Client: The target is a DUF4440 domain-containing protein from Lactobacillaceae: MTDKEAVLQLYRDHNKYMVAGDVKRLGALLDDDFYLKHMTGMMQDKTTWLGEIQSGQMHYFSSDEAHVDISELSDDQAVLVGQSQVDASIHGSRNTWPLELTLHDQKIDGQWRIMYITARMY

The starting design is a 70-residue minibinder: NLPPKERKKGIKETRKAIEIVKKAITESLNKLNAFRKAGKKEEAKKVKEIIIELMAIHWGLREILQKLLS

Co-folded model of the target and the binder:
Amino acid sequence: MTDKEAVLQLYRDHNKYMVAGDVKRLGALLDDDFYLKHMTGMMQDKTTWLGEIQSGQMHYFSSDEAHVDISELSDDQAVLVGQSQVDASIHGSRNTWPLELTLHDQKIDGQWRIMYITARMY
Amino acid sequence: NLPPKERKKGIKETRKAIEIVKKAITESLNKLNAFRKAGKKEEAKKVKEIIIELMAIHWGLREILQKLLS
């Protein structure tokens, strides 16, 4: 698997496990110091975000990929911009959200991991 | 540390405000989708800003409700 294929697979696995509510497999994709910067500017660390998925405070019903672009790729760093239509309940507000996620990835010990994500609407 | 009657009133009013904001978010997302389909980029940008503000208000109301319920 090429680095480009691995980085694309990270985004697709992230969306897949998020929709499945599989916090164990989702957590395995994330760096220990991972954080999510929400479109409001609110920051969530790894433990808090995975905990909200597990409790149902964040519940993802589906994710429909619209566009993906790898804007940076080196031997050990990548930036991927993914746009998806996400049916999610965010703290009880359920909508289809047009989410653009920017994934900042690093290759550590031969494994690609997501270091942090920033979110906006597209 | 509100008296019990005032705390109960606060919970009711906060829940009502949350429902109003949730509806406003959904209506604004419907407008966003319509503006995107119509190619109205500036209108889409403005409504995205409104949605972000409404989400921040929603989060603050949830914090208030959690405090009232604890």
């Amino acid at each position: 698997m090429t680095d480009k294929e691995a980085v694309l697979q990270l985004y697709r696995d992230h969306n897949k496990y998020m929709v499945a509510g599989d916090v164990k497999r989702l957590g395995a994709l994330l760096d220990d110091d991972f954080y999510l910067k929400h479109m409001t500017g609110m920051m969530q660390d790894k433990t808090t975000w995975l905990g909200e998925i597990q409790s149902g405070q964040m519940h993802y019903f589906s994710s429909d990929e619209a566009h993906v672009d790898i804007s940076e790729l080196s031997d050990d760093q990548a930036v991927l911009v993914g746009q998806s239509q996400v049916d999610a309940s965010i703290h009880g507000s359920r909508n289809t959200w047009p989410l653009e996620l920017t994934l900042h990835d690093q290759k550590i010990d031969g494994q690609w991991r997501i270091m942090y994500i920033t979110a906006r609407m597209y | 540390n509100l008296p019990p009657k005032e705390r109960k009133k606060g919970i009711k009013e906060t829940r009502k405000a949350i429902e109003i904001v949730k509806k406003a978010i959904t209506e604004s997302l419907n407008k966003l989708n319509a503006f995107r389909k119509a190619g109205k980029k500036e209108e889409a940008k403005k409504v995205k800003e409104i949605i972000i503000e409404l989400m921040a208000i929603h989060w603050g109301l949830r914090e208030i409700l959690q405090k009232l319920l604890s």

How does it sit?

Consultant: Every structure and binding effect here is predicted by computer, not measured. Binder helix 1 lays Ile25 and Leu29 against target Trp97, while its Lys22 and Thr26 hydrogen-bond to the target's Gly92 backbone and Asn95, respectively. Helix 2 runs from target Met121 past Met39 and Thr40 to Met42 and His91.

Client: What about changing binder Leu29 to Ser, Ile51 to Leu and His58 to Ile?

Consultant: Leu29 rests on target Asn95 and Trp97, Ile51 meets target Met121, and His58 grazes target Ile90, His91 and Ser93. The mutant is far inferior by the score, with no reliable placement. Losing nonpolar cover on Trp97 may contribute, but the replacements are not separated.

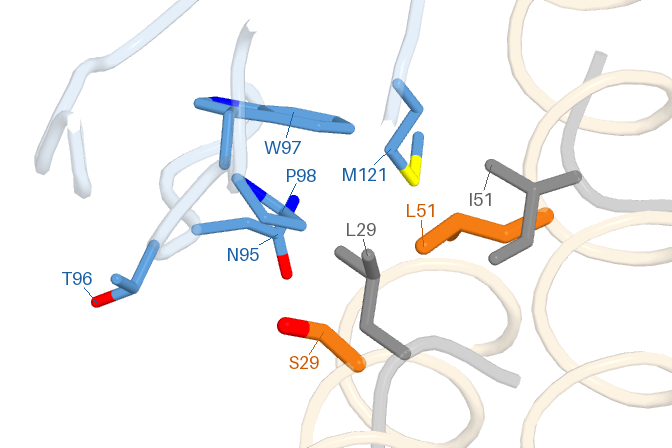
Leu29 to Ser and Ile51 to Leu, with old side chains gray, new ones orange, and target residues including Trp97 and Met121 blue. The close-ups each come from a single predicted structure, whose polar contacts are dashed; only those that persist from model to model count as bonds in the text.

Client: And Met55 to Glu?

Consultant: Met55 lies against target Met39, Thr40 and Trp97. This is inferior to the starting design. Glutamate keeps only the Trp97 contact, and its charge probably suits this largely nonpolar patch poorly.

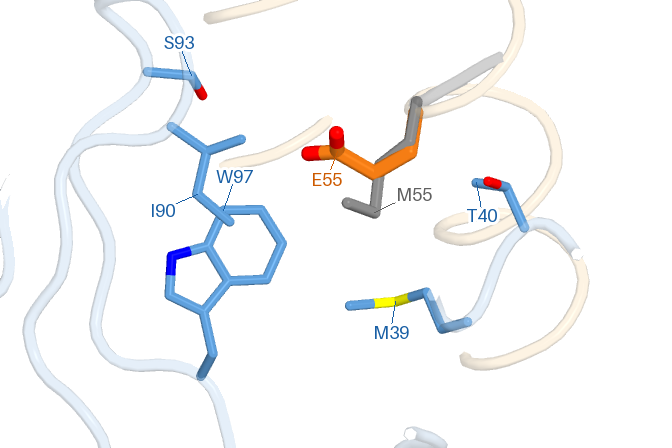
Met55 to Glu beside target Met39, Thr40 and Trp97.

Client: Suppose Arg36 goes to Lys, Lys48 to Gln and Met55 to Ala?

Consultant: Arg36 touches target Pro98 and Tyr122, Lys48 touches target Met121, and Met55 occupies that same patch. Superior by the score, this mutant becomes the incumbent, the design to build on. Lys36 and Gln48 both hydrogen-bond to the Tyr122 backbone, while Ala55 only brushes target Met39 and Thr40. Either the new bonds or reduced crowding could help.

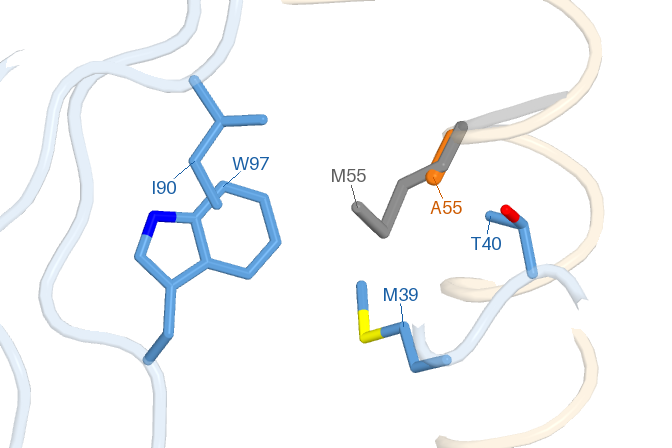
Met55 to Ala near target Met39, Thr40 and Trp97.

Client: What if only Lys36 returns to Arg?

Consultant: Lys36 bonds to the backbone of target Tyr122. The reversal is superior and is kept, alongside Gln48 and Ala55. Arginine makes the same bond, so local contacts don't explain the gain, although binder Trp59 now also reaches target His38 and Met58.

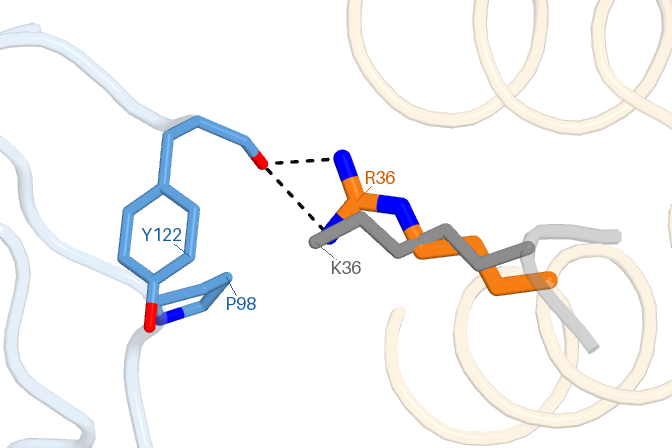
Lys36 to Arg beside target Pro98 and Tyr122.

Client: How about Ile25 to Arg, Leu29 to Glu and Arg36 to Glu?

Consultant: Ile25 and Leu29 cover target Trp97, and Arg36 bonds to target Tyr122. By the score this is far inferior, and no dependable pose emerges. Placing charges against the Trp97 ring is a plausible cause, though all three change together.

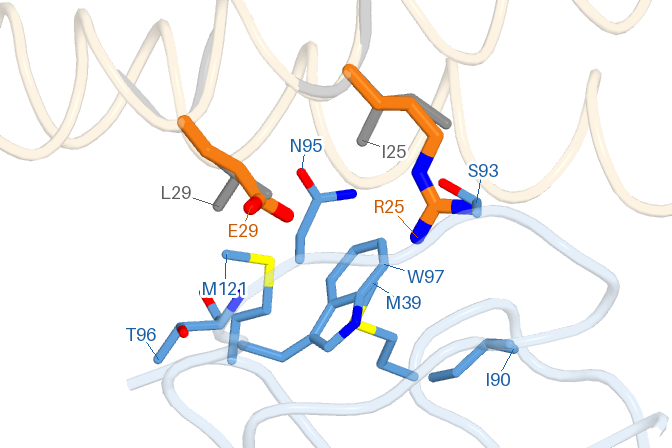
Leu29 to Glu and Ile25 to Arg, laid onto the earlier pose near target Asn95 and Trp97.

Client: And Gln66 to Tyr?

Consultant: Gln66 scarcely reaches target Gln57. The replacement is inferior to the incumbent. Tyrosine finds no lasting partner, and binder Arg62 loses a hydrogen bond to target His91, suggesting that the ring disturbs its neighbor.

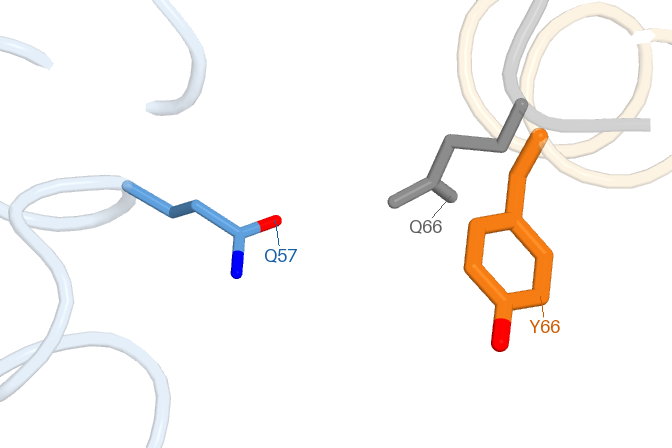
Gln66 to Tyr near target Gln57.

Client: What does Arg62 to Trp do?

Consultant: Arg62 forms a salt bridge with target Glu52 and hydrogen bonds with target Gln57 and His91. The mutant is superior by the score and takes over as incumbent. Trp62 lies against Gln57 and His91. Its broad ring may offer packing worth more than polar bonds that must compete with water.

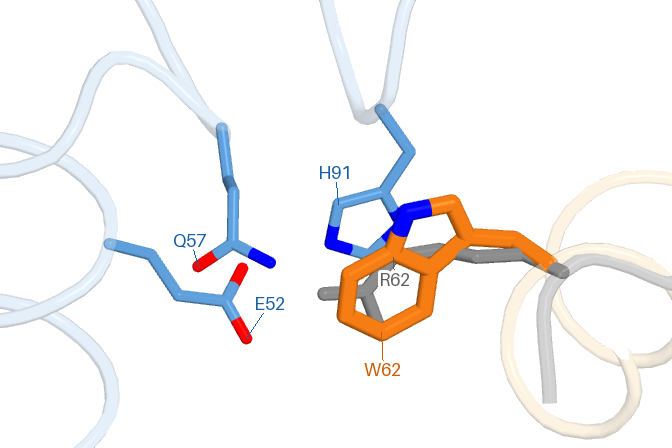
Arg62 to Trp among target Glu52, Gln57 and His91.

Client: And Leu29 to Arg?

Consultant: Leu29 sits on target Asn95 and Trp97. Arginine comes out inferior. It bonds to the backbone of target Thr96, but binder Ile25 loses Trp97 and binder Thr26 loses its bond to Asn95. A long, charged side chain seems to unsettle this stretch of helix 1.

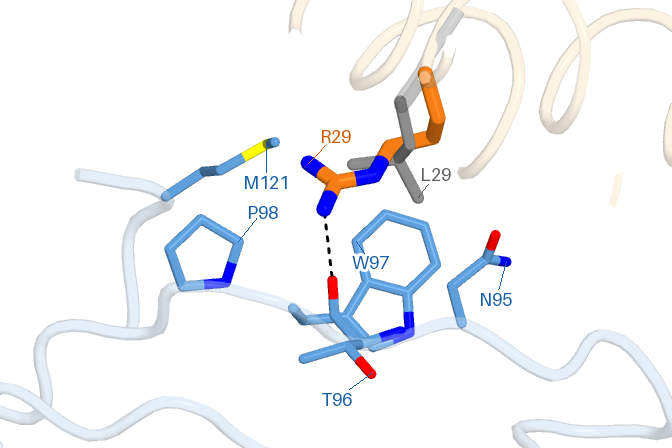
Leu29 to Arg beside target Asn95, Thr96 and Trp97.

Client: What of Asn30 to Ala, Lys45 to Ala and Gln48 to Lys?

Consultant: Only Gln48 has steady contacts, with target Met121 and the Tyr122 backbone. The score is about level, so the incumbent stays. Lys48 touches Met121 and bonds to its backbone, perhaps offsetting the like charge of nearby target Arg120.

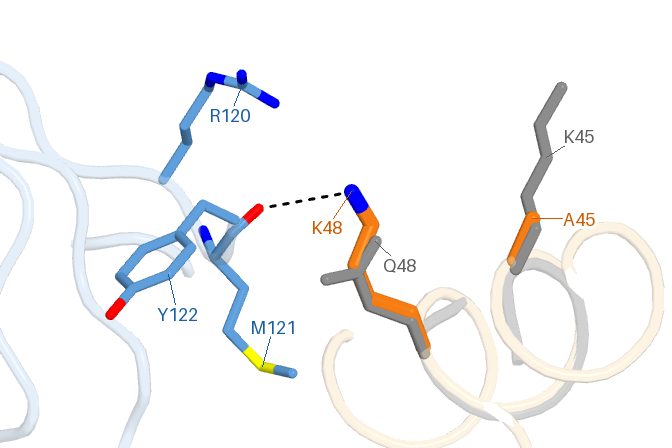
Gln48 to Lys and Lys45 to Ala, with target Arg120, Met121 and Tyr122.

Client: And Gln48 to Ala alone?

Consultant: Gln48 leans on target Met121 and bonds to target Tyr122. This mutant roughly ties with the incumbent and is not kept. Alanine hardly reaches Met121, so the glutamine's contacts appear dispensable.

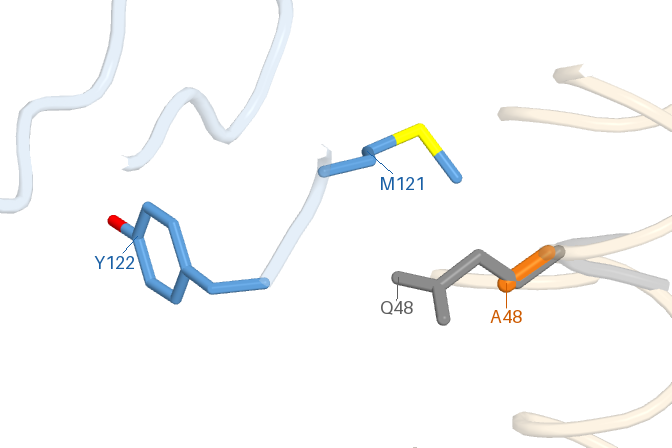
Gln48 to Ala near target Met121 and Tyr122.

Client: How does Trp59 to Ile fare?

Consultant: Trp59 spans target His38, Met42, Gln44, Met58 and His91. The score ranks isoleucine as inferior. It touches target Thr40 and Met42, and is probably too small to cover the surface that the ring does.

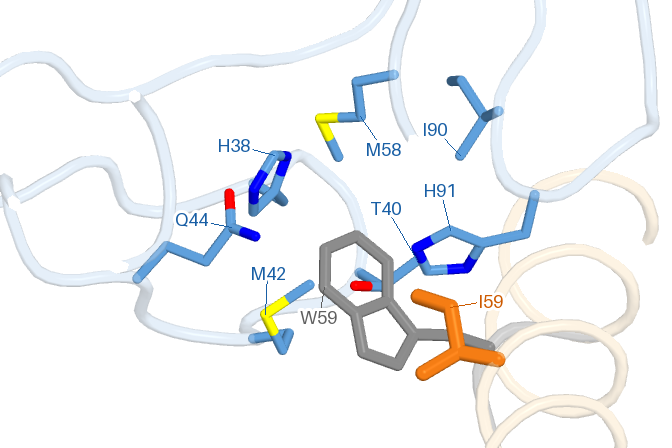
Trp59 to Ile among target His38, Met42, Gln44, Met58 and His91.

Client: Suppose Glu6 goes to Asp, Arg36 to Asn and Gln48 to Lys?

Consultant: Glu6 has no steady partner, while Arg36 and Gln48 bond to target Tyr122. The result is comparable by the score, leaving the incumbent in place. Asp6 and Asn36 make no lasting contact, and Lys48 rests on target Met121 and Tyr122. Neither backbone bond seems essential.

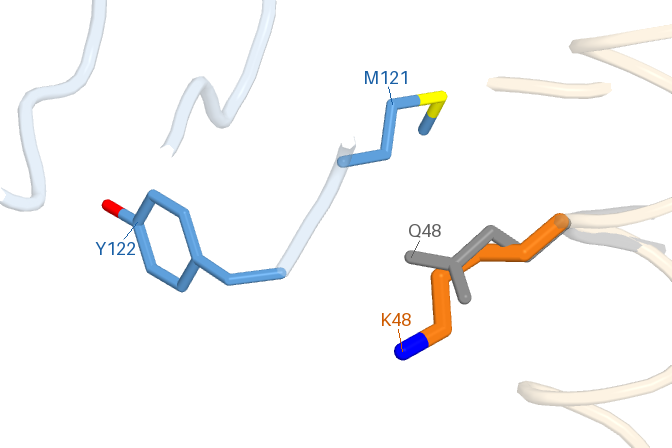
Gln48 to Lys beside target Met121 and Tyr122.

Client: What about Leu29 to Ile, Gln48 to Thr and Ile52 to Val?

Consultant: Leu29 meets target Asn95 and Trp97, Gln48 meets target Met121 and Tyr122, and Ile52 skims target Met39, Thr40 and Met121. The mutant is on a par with the incumbent, which stays. Ile29 keeps leucine's partners, and Thr48 and Val52 touch Met121, so similar packing probably does the same job.

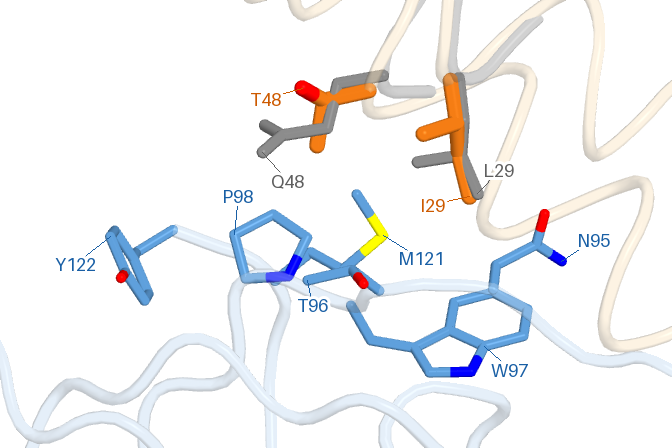
Leu29 to Ile and Gln48 to Thr, with target Asn95, Trp97 and Met121.

Client: And Ile25 to Tyr, His58 to Tyr and Trp62 to Tyr?

Consultant: Ile25 contacts target Trp97, His58 target His91 and Ser93, and Trp62 target Gln57 and His91. This combination is far inferior by the score. The binder cannot be placed with any certainty, so contacts offer no explanation, though larger side chains at 25 and 58 might crowd the interface.

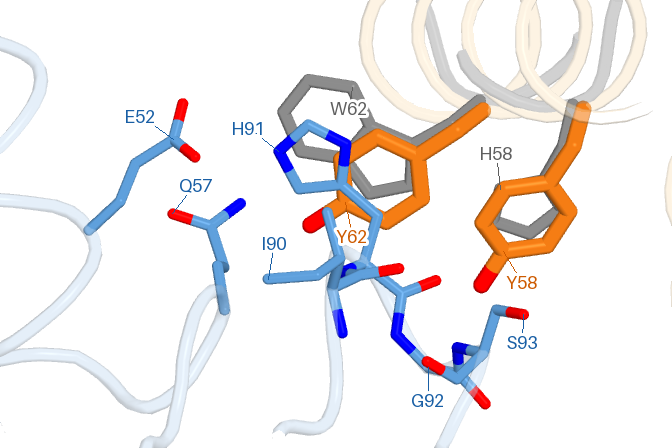
Trp62 to Tyr and His58 to Tyr, laid onto the earlier pose near target Gln57, His91 and Ser93.

Client: What does Arg36 to Glu do alone?

Consultant: Arg36 bonds to the backbone of target Tyr122. The score is essentially unchanged, and arginine stays. Glu36 only grazes Tyr122, so positive charge looks unnecessary here. That points to binder positions 25 and 29 as the likelier trouble in the earlier mutant containing Glu36.

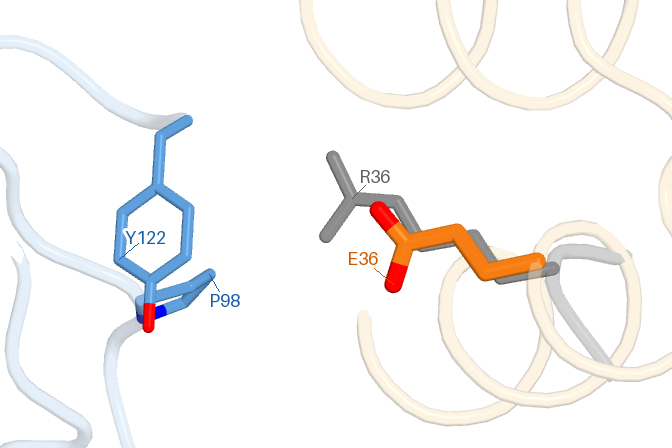
Arg36 to Glu near target Pro98 and Tyr122.

Client: And His58 to Asp?

Consultant: His58 nestles against target His91 and Ser93. Aspartate is inferior by the score. It hydrogen-bonds to Ser93 but gives up the packing, suggesting that a ring suits this spot better than a short, charged group.

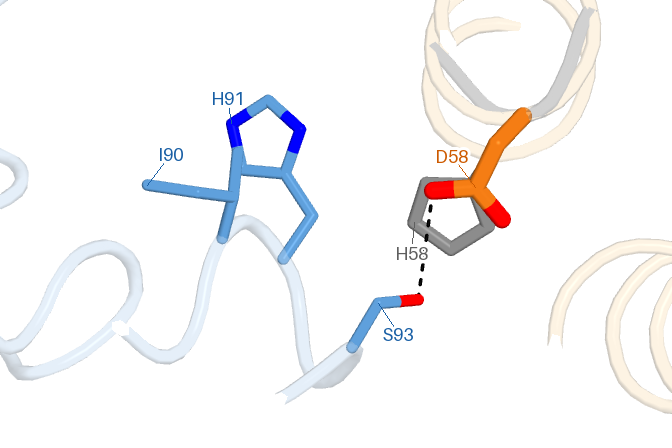
His58 to Asp beside target Ile90, His91 and Ser93.

Client: Which design ranks highest overall?

Consultant: The incumbent, carrying Lys48 to Gln, Met55 to Ala and Arg62 to Trp: NLPPKERKKGIKETRKAIEIVKKAITESLNKLNAFRKAGKKEEAKKVQEIIIELAAIHWGLWEILQKLLS

It is far superior to the start by the score, and its interface is predicted with confidence. Only Trp62 is isolated as a gain, though the tolerance at position 48 suggests that Ala55 also helps.

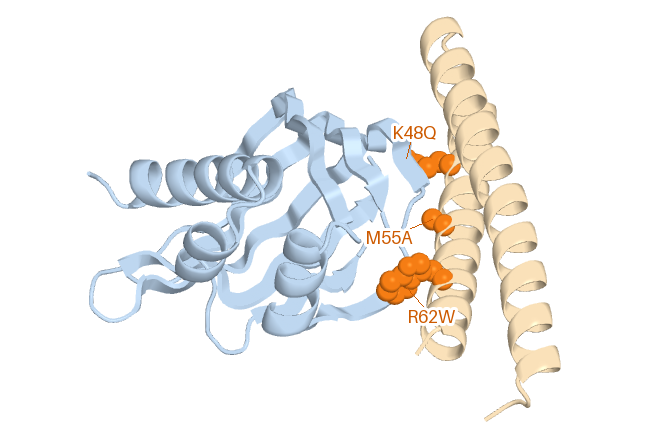
The whole final complex, with the target pale blue, the binder pale orange, and side chains that differ from the start as orange spheres.

Client: So what does this target want from a binder?

Consultant: On helix 1, the predictions favor aliphatic side chains over target Trp97: Ile at 25 and Leu or Ile at 29. Binder Lys22 and Thr26 add hydrogen bonds, though neither is varied. On helix 2, they favor rings around target His91, namely His58, Trp59 and Trp62, probably with a small, uncharged residue at 55. Binder positions 36 and 48 tolerate several side chains, although Arg outranks Lys at 36. The predictions disfavor charge at 29, acids at 55 or 58, shrinking Trp59 to Ile, Tyr at 66, and tyrosines at 25, 58 and 62 together.